# Fitting a helical minibinder to an ABM domain-containing protein

Let's begin with a glutamate near the end of a helix on our target, an ABM domain-containing protein. It offers a partner a negative charge, a short carbon stalk to lean against, and backbone available for hydrogen bonding. Across it lies our starting design, a two-helix minibinder of 64 residues.

Here is the target: MSFGAETPFILLARLQVKPDKVQEYLLLAAKTDKAVEDSEPGMIHHTFDQDSEDPLCFVWSEVYKNDEAFLAHLANPPVEEYLQGHAELGDNFTVEVYGTVGDKCKTAMEETGLPLKIFESKLGYSRV

And here is the starting binder: LSEEEREIIRESIKEANRLFWFVARILGDVGDLGLEDEATQQIKRDLKEIIEDLKIIIAILKAQ

Backbone model:
């Protein structure tokens, strides 16, 4: 399988919710999830997952069809609103990418200013 | 714009976003102290103003 800008990748956005803000954060996350589902056909998996051992730790588990899907996600106004809400209700937002992305997508990821770690694909396949 | 100028803009956006996240964390930390005195409330208002200014700066840079 050839890996690049047209192939899928996994993104994990890790964060912590501030004490006593979990319910409010879940309302924000649910609103954002619905907006993404309604407007982003290139986001093929999008869940907000709670650590079973730390109720304040969450991960957005995301699978993007390709680089264009990520660029669309980053440009989507509900996503920008979400990040502003996270700045108030949460902390320690970090991003891990599992897959190979093109230079334009990588630049957009870096421009967010969030801690970023990329694990590039060396072998494997995707059935999505 | 030249490629050198485009690279400077990209780096400026990255650094402005890093500063936004840093100020946002400080604002949250101050809020977590639970102090209601006027000096603390003024610090929070000032931090919010910095955040809004950073959003404007980033929007200007992205429009280049």
């Amino acid at each position: 399988m050839s890996f690049g800008a047209e192939t899928p990748f996994i993104l994990l956005a890790r964060l912590q919710v501030k004490p006593d803000k979990v319910q409010e954060y879940l309302l924000l996350a649910a609103k954002t999830d619905k907006a993404v589902e309604d407007s982003e056909p290139g986001m093929i998996h999008h869940t907000f997952d709670q650590d079973s051992e730390d109720p304040l730790c969450f991960v957005w588990s995301e699978v993007y069809k390709n680089d264009e899907a990520f660029l669309a996600h980053l440009a989507n106004p509900p996503v920008e609103e979400y990040l502003q809400g996270h700045a108030e209700l949460g902390d320690n937002f970090t991003v891990e990418v599992y897959g190979t992305v093109g230079d334009k997508c990588k630049t957009a990821m870096e421009e967010t200013g969030l801690p970023l770690k990329i694990f590039e694909s060396k072998l494997g396949y995707s059935r999505v | 714009l030249s490629e050198e100028e485009r690279e400077i803009i990209r780096e400026s956006i990255k650094e402005a976003n890093r500063l936004f996240w840093f100020v946002a964390r400080i604002l949250g930390d101050v809020g977590d102290l639970g102090l209601e005195d006027e000096a603390t409330q003024q610090i929070k208002r000032d931090l919010k103003e910095i955040i809004e200014d950073l959003k404007i700066i980033i929007a200007i840079l992205k429009a280049q």

Nothing here is measured in a lab: every structure and every outcome comes from computational prediction.

Our glutamate is the target's E111. Along the binder's first helix, I13 rests against it, N17 hydrogen-bonds to its backbone, and W21 lies nearby, against the target's L83 and L114. We compare each mutant with the parent sequence, meaning the best design so far. Mutations are always in the binder.

## Helix 1 and the surroundings of E111

Our first mutant combines I13→H and W21→I. In the parent sequence, I13 leans on the target's E111, while W21 contacts L83, H86, A87 and L114 and hydrogen-bonds to the backbone of T112. The pair is predicted to weaken binding greatly, so we leave it behind. No reliable bound arrangement emerges. Isoleucine lacks both the broad ring and the side-chain NH of tryptophan, which may explain the loss, but the histidine could share the blame.

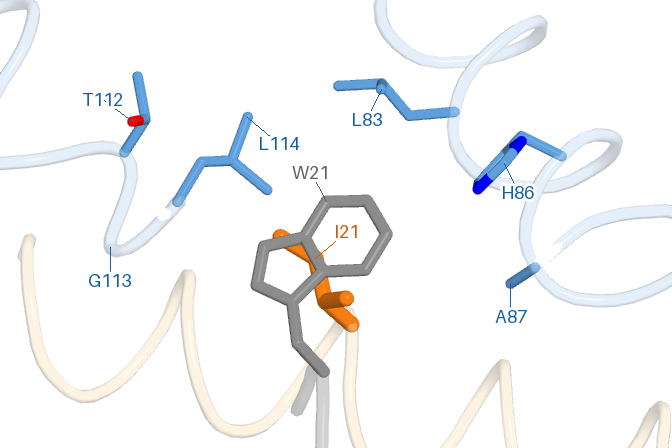
W21→I beside target L83, H86, A87, T112 and L114, with the old side chain in gray, the new one in orange and target residues in blue. These views use one predicted model apiece and draw its polar contacts as dashes; the description keeps to bonds found in a majority of the models.

Next comes R10→H, at an arginine that rests on the target's T107. This mutant is predicted to bind far more tightly and becomes the parent sequence. Histidine keeps T107 and adds both packing and hydrogen bonds with E110 and E111. Its compact ring probably holds polar atoms at a suitable distance from those glutamates. Farther away, binder D32 gains a salt bridge to target K18, while binder F20 and K55 ease off the target's A87 and Q84.

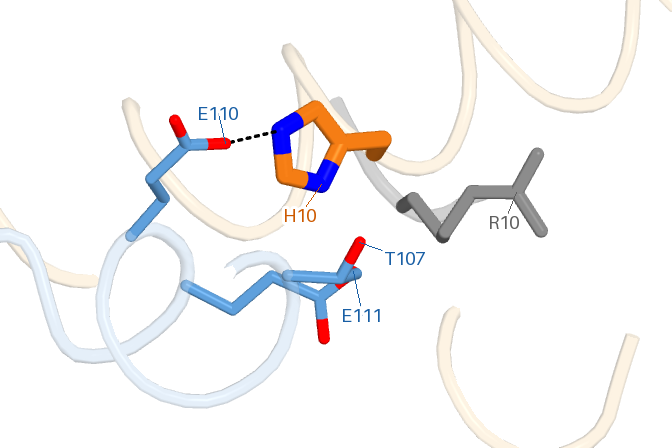
R10→H with target T107, E110 and E111.

Now we pair H10→N with K62→H. H10 has the contacts we just saw, and K62, on helix 2, only grazes the target's E111. In silico, the mutant underperforms by a wide margin, and we keep the parent sequence. The binder can no longer be placed with confidence. Asparagine may be a poor substitute for the ring's packing and geometry, although we cannot separate the two mutations.

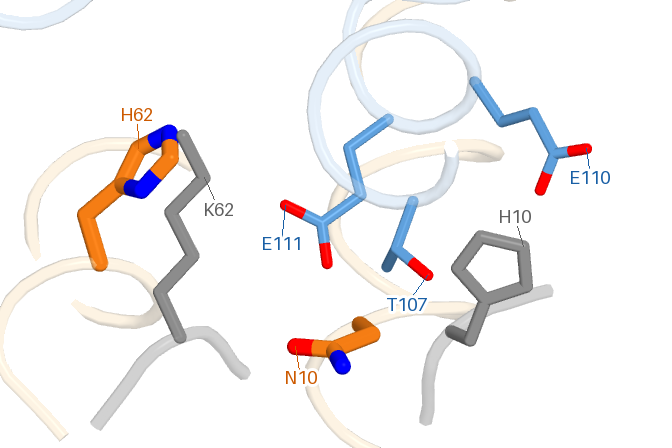
H10→N and K62→H with target T107, E110 and E111.

## The middle of helix 1 and its flanks

Take F20→K together with R25→K. By now F20 has no stable partner, while R25 forms a salt bridge with the target's D91 and a hydrogen bond with N92. Together the mutations are predicted to boost binding, and both go forward. K20 pairs with target E80, K25 keeps D91 but lets go of N92, and W21 loses its packing on H86 and A87. Turning an idle ring into a charge partner is a plausible source of the gain, but neither lysine is tested alone.

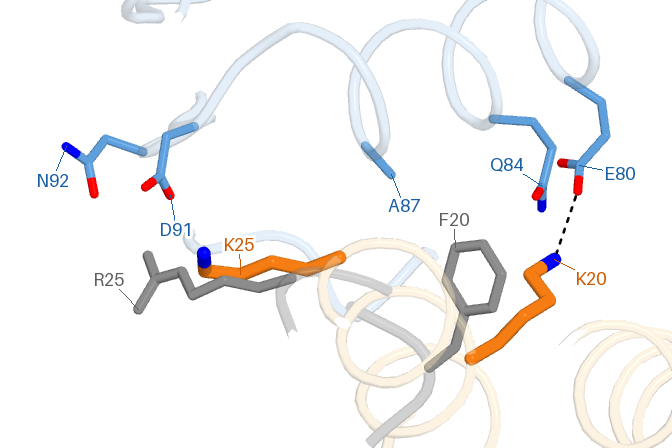
F20→K and R25→K with target E80, Q84, A87, D91 and N92.

What about I13→N with N17→L? Here I13 lies against the target's E111, and N17 bonds to that residue's backbone while touching T112. The prediction is much weaker binding, so neither is kept. There is no trustworthy complex to inspect. We have put a polar group at a packing position and a hydrocarbon at a hydrogen-bonding one, and either mismatch could be responsible.

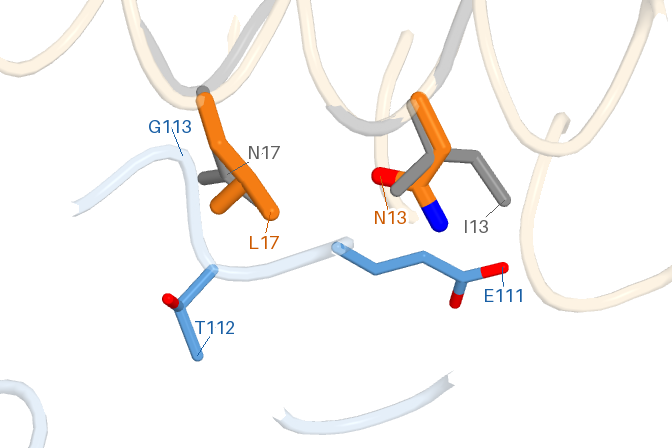
I13→N and N17→L, laid onto the earlier design's pose, with target E111, T112 and G113.

Farther along the helix, D29→Y replaces an aspartate that currently forms a salt bridge with the target's K18. Predicted binding hardly moves, and D29 stays. Tyrosine lies against K18 and D91 and hydrogen-bonds to D91, so the new contacts may roughly repay the lost charge pair.

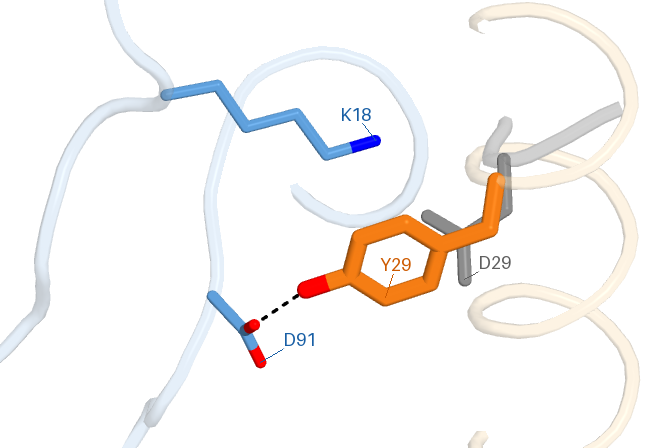
D29→Y with target K18 and D91.

With A24→L, we enlarge a residue that just brushes the target's A87 and E88. The mutant performs about like the parent sequence in silico and is not adopted. Leucine settles on A87, while binder R18 loses contact with target G113. There seems to be room here, but little net reward for filling it.

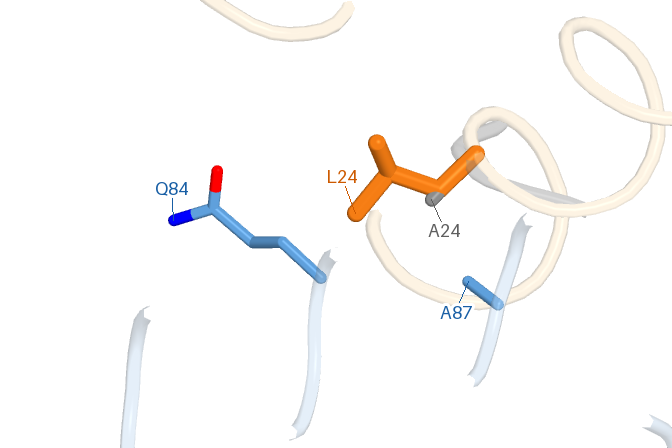
A24→L with target Q84 and A87.

Now N17→S shortens the side chain that touches the target's T112 and bonds to the E111 backbone. Binding is predicted to stay about the same, so we retain asparagine. Serine preserves both interactions, and binder K14 picks up contact with E111. In this background, a small hydroxyl apparently can stand in for the amide.

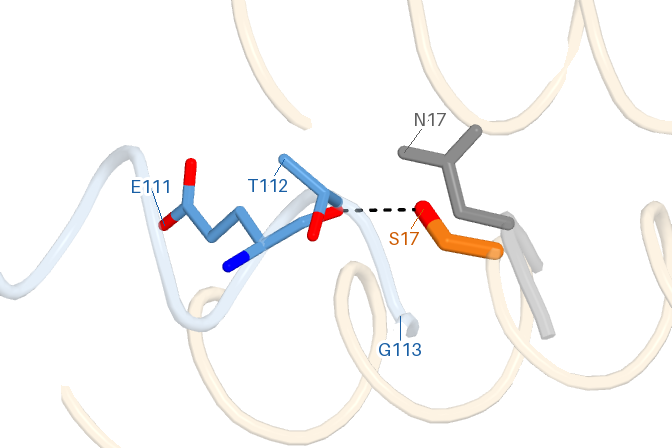
N17→S with target E111, T112 and G113.

One turn along, we have W21→R. The tryptophan now sits against the target's L83 and L114, still bonded to the T112 backbone. This mutation is predicted to diminish binding, and W21 remains. Arginine hydrogen-bonds to the backbones of T112 and G113 and touches L114, but it loses L83. That suggests hydrogen bonding cannot replace the broad hydrophobic surface of the ring.

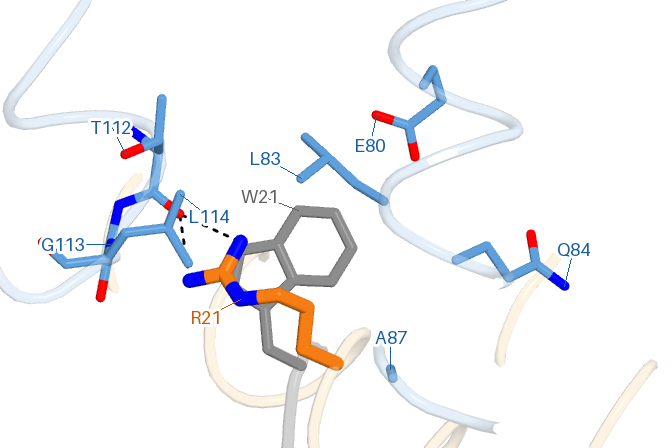
W21→R with target residues including L83, T112, G113 and L114.

## Facing A87 and E88

Consider G28→Q, which adds a side chain where glycine only skims the target's K18 and E88. The mutant is predicted to bind far worse, and we set it aside. Glutamine does contact A87 and E88, but the salt bridge from binder K20 to target E80 disappears. Perhaps the added bulk shifts the helix enough to disturb a contact two turns away.

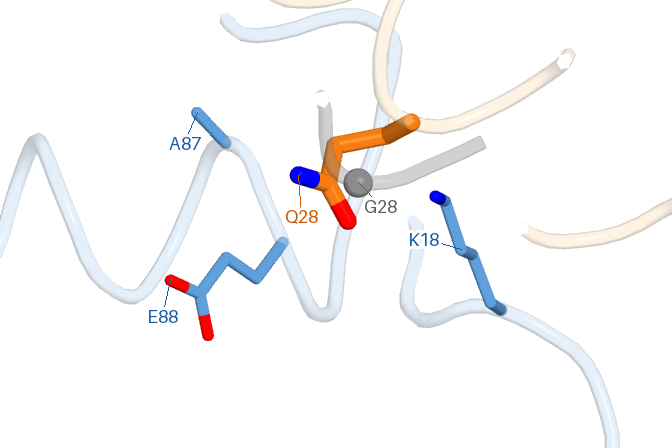
G28→Q with target K18, A87 and E88.

At the same glycine we try G28→R, along with I51→T on helix 2, where isoleucine lightly touches the target's Q84. This combination underperforms in silico, leaving the parent sequence in place. Arginine reaches widely, lying against K18 and E88, bonding to the backbones of A87 and G90, and pairing with D91. Yet it also brings its positive charge close to K18. Binder R18 loses target G113, and T51 has no lasting contact. Crowding or repulsion may outweigh the new interactions, though the threonine could also contribute.

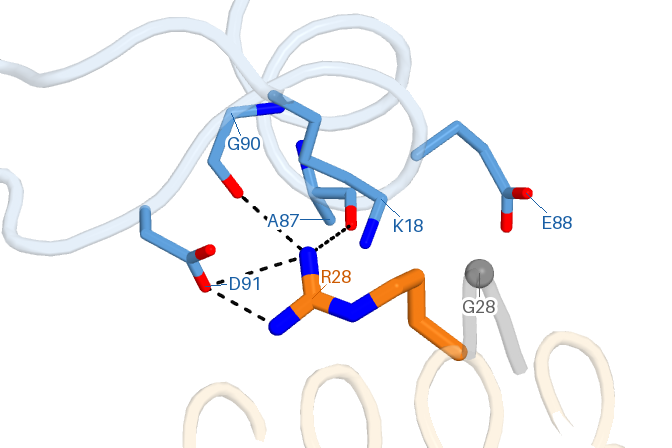
G28→R with target K18, A87, E88, G90 and D91.

Then A24→I arrives with K55→T. Both original residues make only glancing contact, A24 with the target's A87 and E88, and K55, on helix 2, with E80 and Q84. Binding is predicted to weaken sharply, so both are dropped. Isoleucine rests on A87, as leucine did, and T55 finds no regular partner. These contacts don't explain so large a loss. Since leucine was tolerated, size alone is an unlikely cause; branching near the backbone or removal of the lysine might matter.

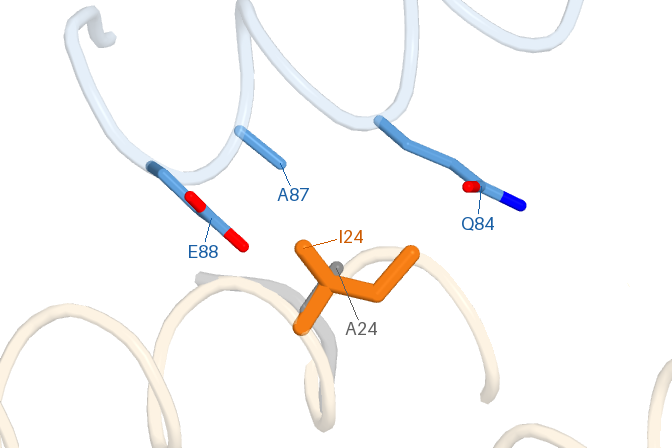
A24→I with target Q84, A87 and E88.

Now look at G31→K, at a glycine with no consistent target contact. This mutation is predicted to strengthen binding, and it joins the parent sequence. The lysine forms a salt bridge with the target's E88, and binder L27 comes to rest on that same glutamate. A long, positive side chain seems well suited to reaching this acid. Replacing glycine may also steady the helix.

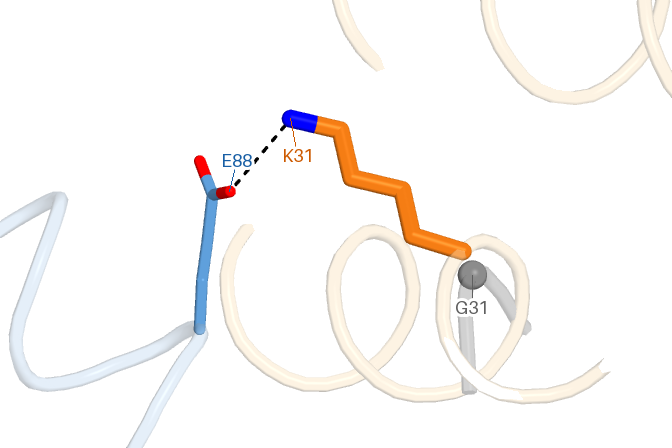
G31→K with target E88.

The following mutant changes both of those partners of E88, through L27→F at the packing residue and K31→R at the charged one. We see no appreciable change in predicted binding and carry neither forward. Each replacement does its predecessor's job, and binder K48 adds a salt bridge to E88. Possibly that glutamate is already well served, leaving little for another positive charge to contribute.

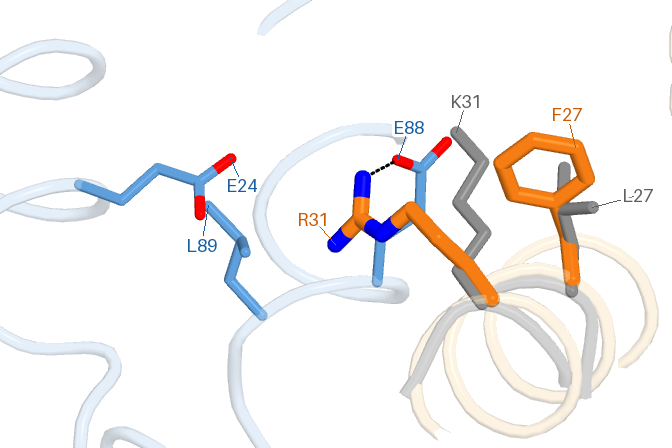
L27→F and K31→R with target E24, E88 and L89.

## Along E110 to G113

Back near our opening glutamate, K14→R alters a lysine that lies against the target's E110. The mutant is predicted to bind about equally well, and K14 stays. Arginine makes the same contact with the same charge, which probably accounts for the tie.

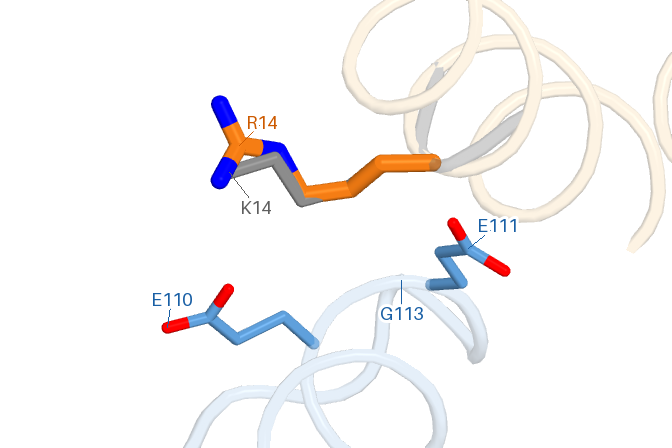
K14→R with target E110, E111 and G113.

We revisit N17→S, now in a parent sequence containing K31. The asparagine still bonds to the target's E111 backbone and touches T112. This time the mutant is predicted to bind more weakly, and we keep N17. Serine holds the hydrogen bond but loses T112. At a distance, binder L27 parts from target E88, and binder D32 loses a salt bridge to target K21. The shorter side chain may seat the helix differently in this background, so tolerance in one parent sequence need not transfer to another.

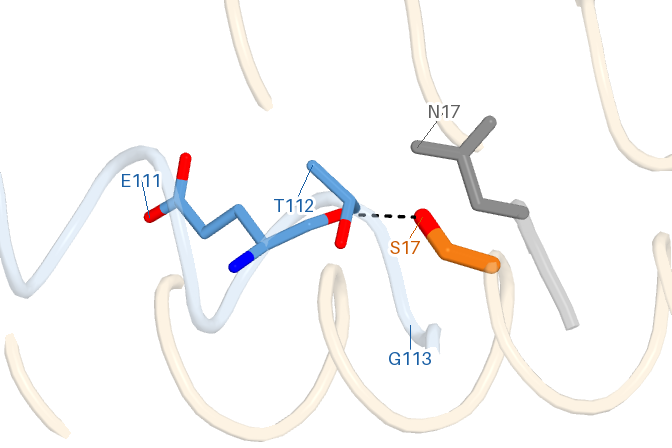
N17→S with target E111, T112 and G113.

With K14→G, we remove the side chain resting on the target's E110 altogether. Predicted binding is essentially unchanged, as is our parent sequence. Glycine makes only faint contact with E110, E111 and G113. Taken with the arginine mutant, this suggests that position 14 contributes little, even though it touches the target.

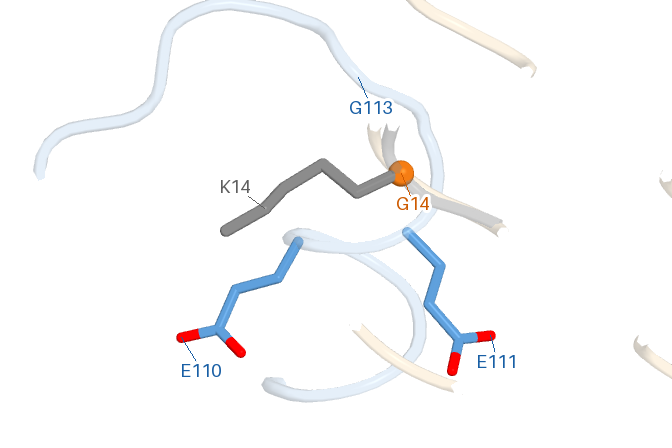
K14→G with target E110, E111 and G113.

Next door, I13→V trims a carbon from the residue leaning on the target's E111. The two designs come out about level in silico, and isoleucine is retained. Valine still reaches E111, so a smaller hydrophobic side chain appears sufficient.

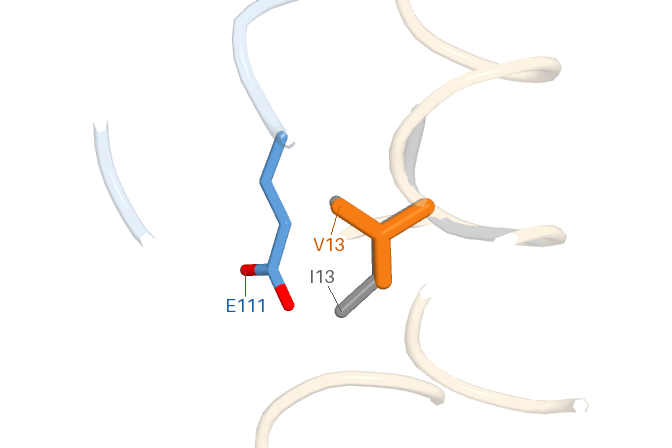
I13→V with target E111.

## Beside K18

With D29→E, we lengthen the acid that pairs with the target's K18. The mutation is predicted to leave binding much as it is, and we stay with aspartate. Glutamate loses the salt bridge and scarcely meets K18. As tyrosine was also tolerated, that particular charge pair is probably dispensable.

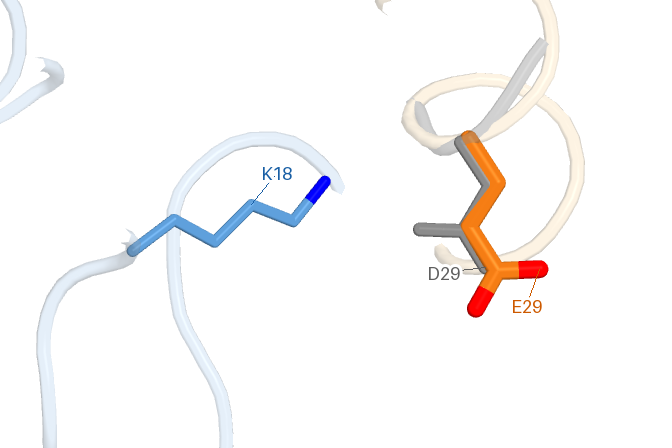
D29→E with target K18.

## The whole interface

The best design overall carries R10→H, F20→K, R25→K and G31→K. Its interface is modelled with confidence, and it is predicted to bind far better than the starting binder.

Here is its sequence: LSEEEREIIHESIKEANRLKWFVAKILGDVKDLGLEDEATQQIKRDLKEIIEDLKIIIAILKAQ

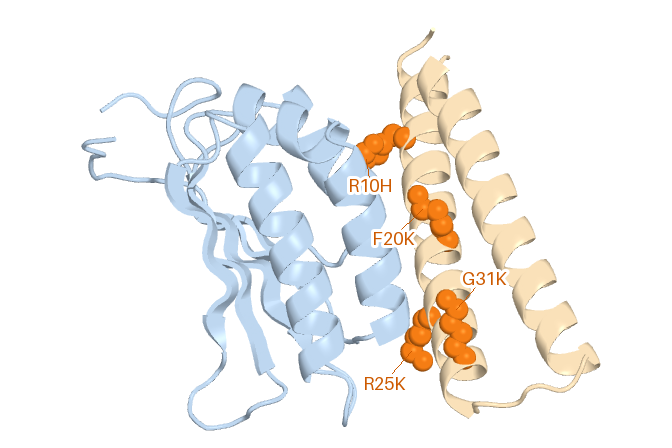
The whole final complex, with the target in pale blue, the binder in pale orange and the side chains that differ from the start as orange spheres.

So what does this target want from a binder? The predictions favor an interface carried by helix 1. Histidine at position 10 has the clearest support, packing on the target's T107 and hydrogen-bonding to E110 and E111. Position 13 suits a modest hydrophobic residue, and asparagine at 17 is more dependable than serine against E111 and T112. At 21, the preference is for tryptophan, which in the final complex covers target L83 and Q84 and bonds to the T112 backbone.

The predictions also favor positive side chains facing the target's E80 and E88: lysine at 31 on its own evidence, and lysine at 20 as part of a pair with R25→K. Binder L27 adds packing on E88, and the acidic D32 meets the target's K18 and K21, though it is never varied. Positions 14 and 29 appear forgiving.

Finally, the predictions argue against giving up the rings at 10 and 21, swapping the hydrophobic and polar roles of 13 and 17, or combining isoleucine at 24 with threonine at 55. They also favor keeping glycine at 28, where the larger side chains tried make new contacts, yet their mutants are predicted to bind worse.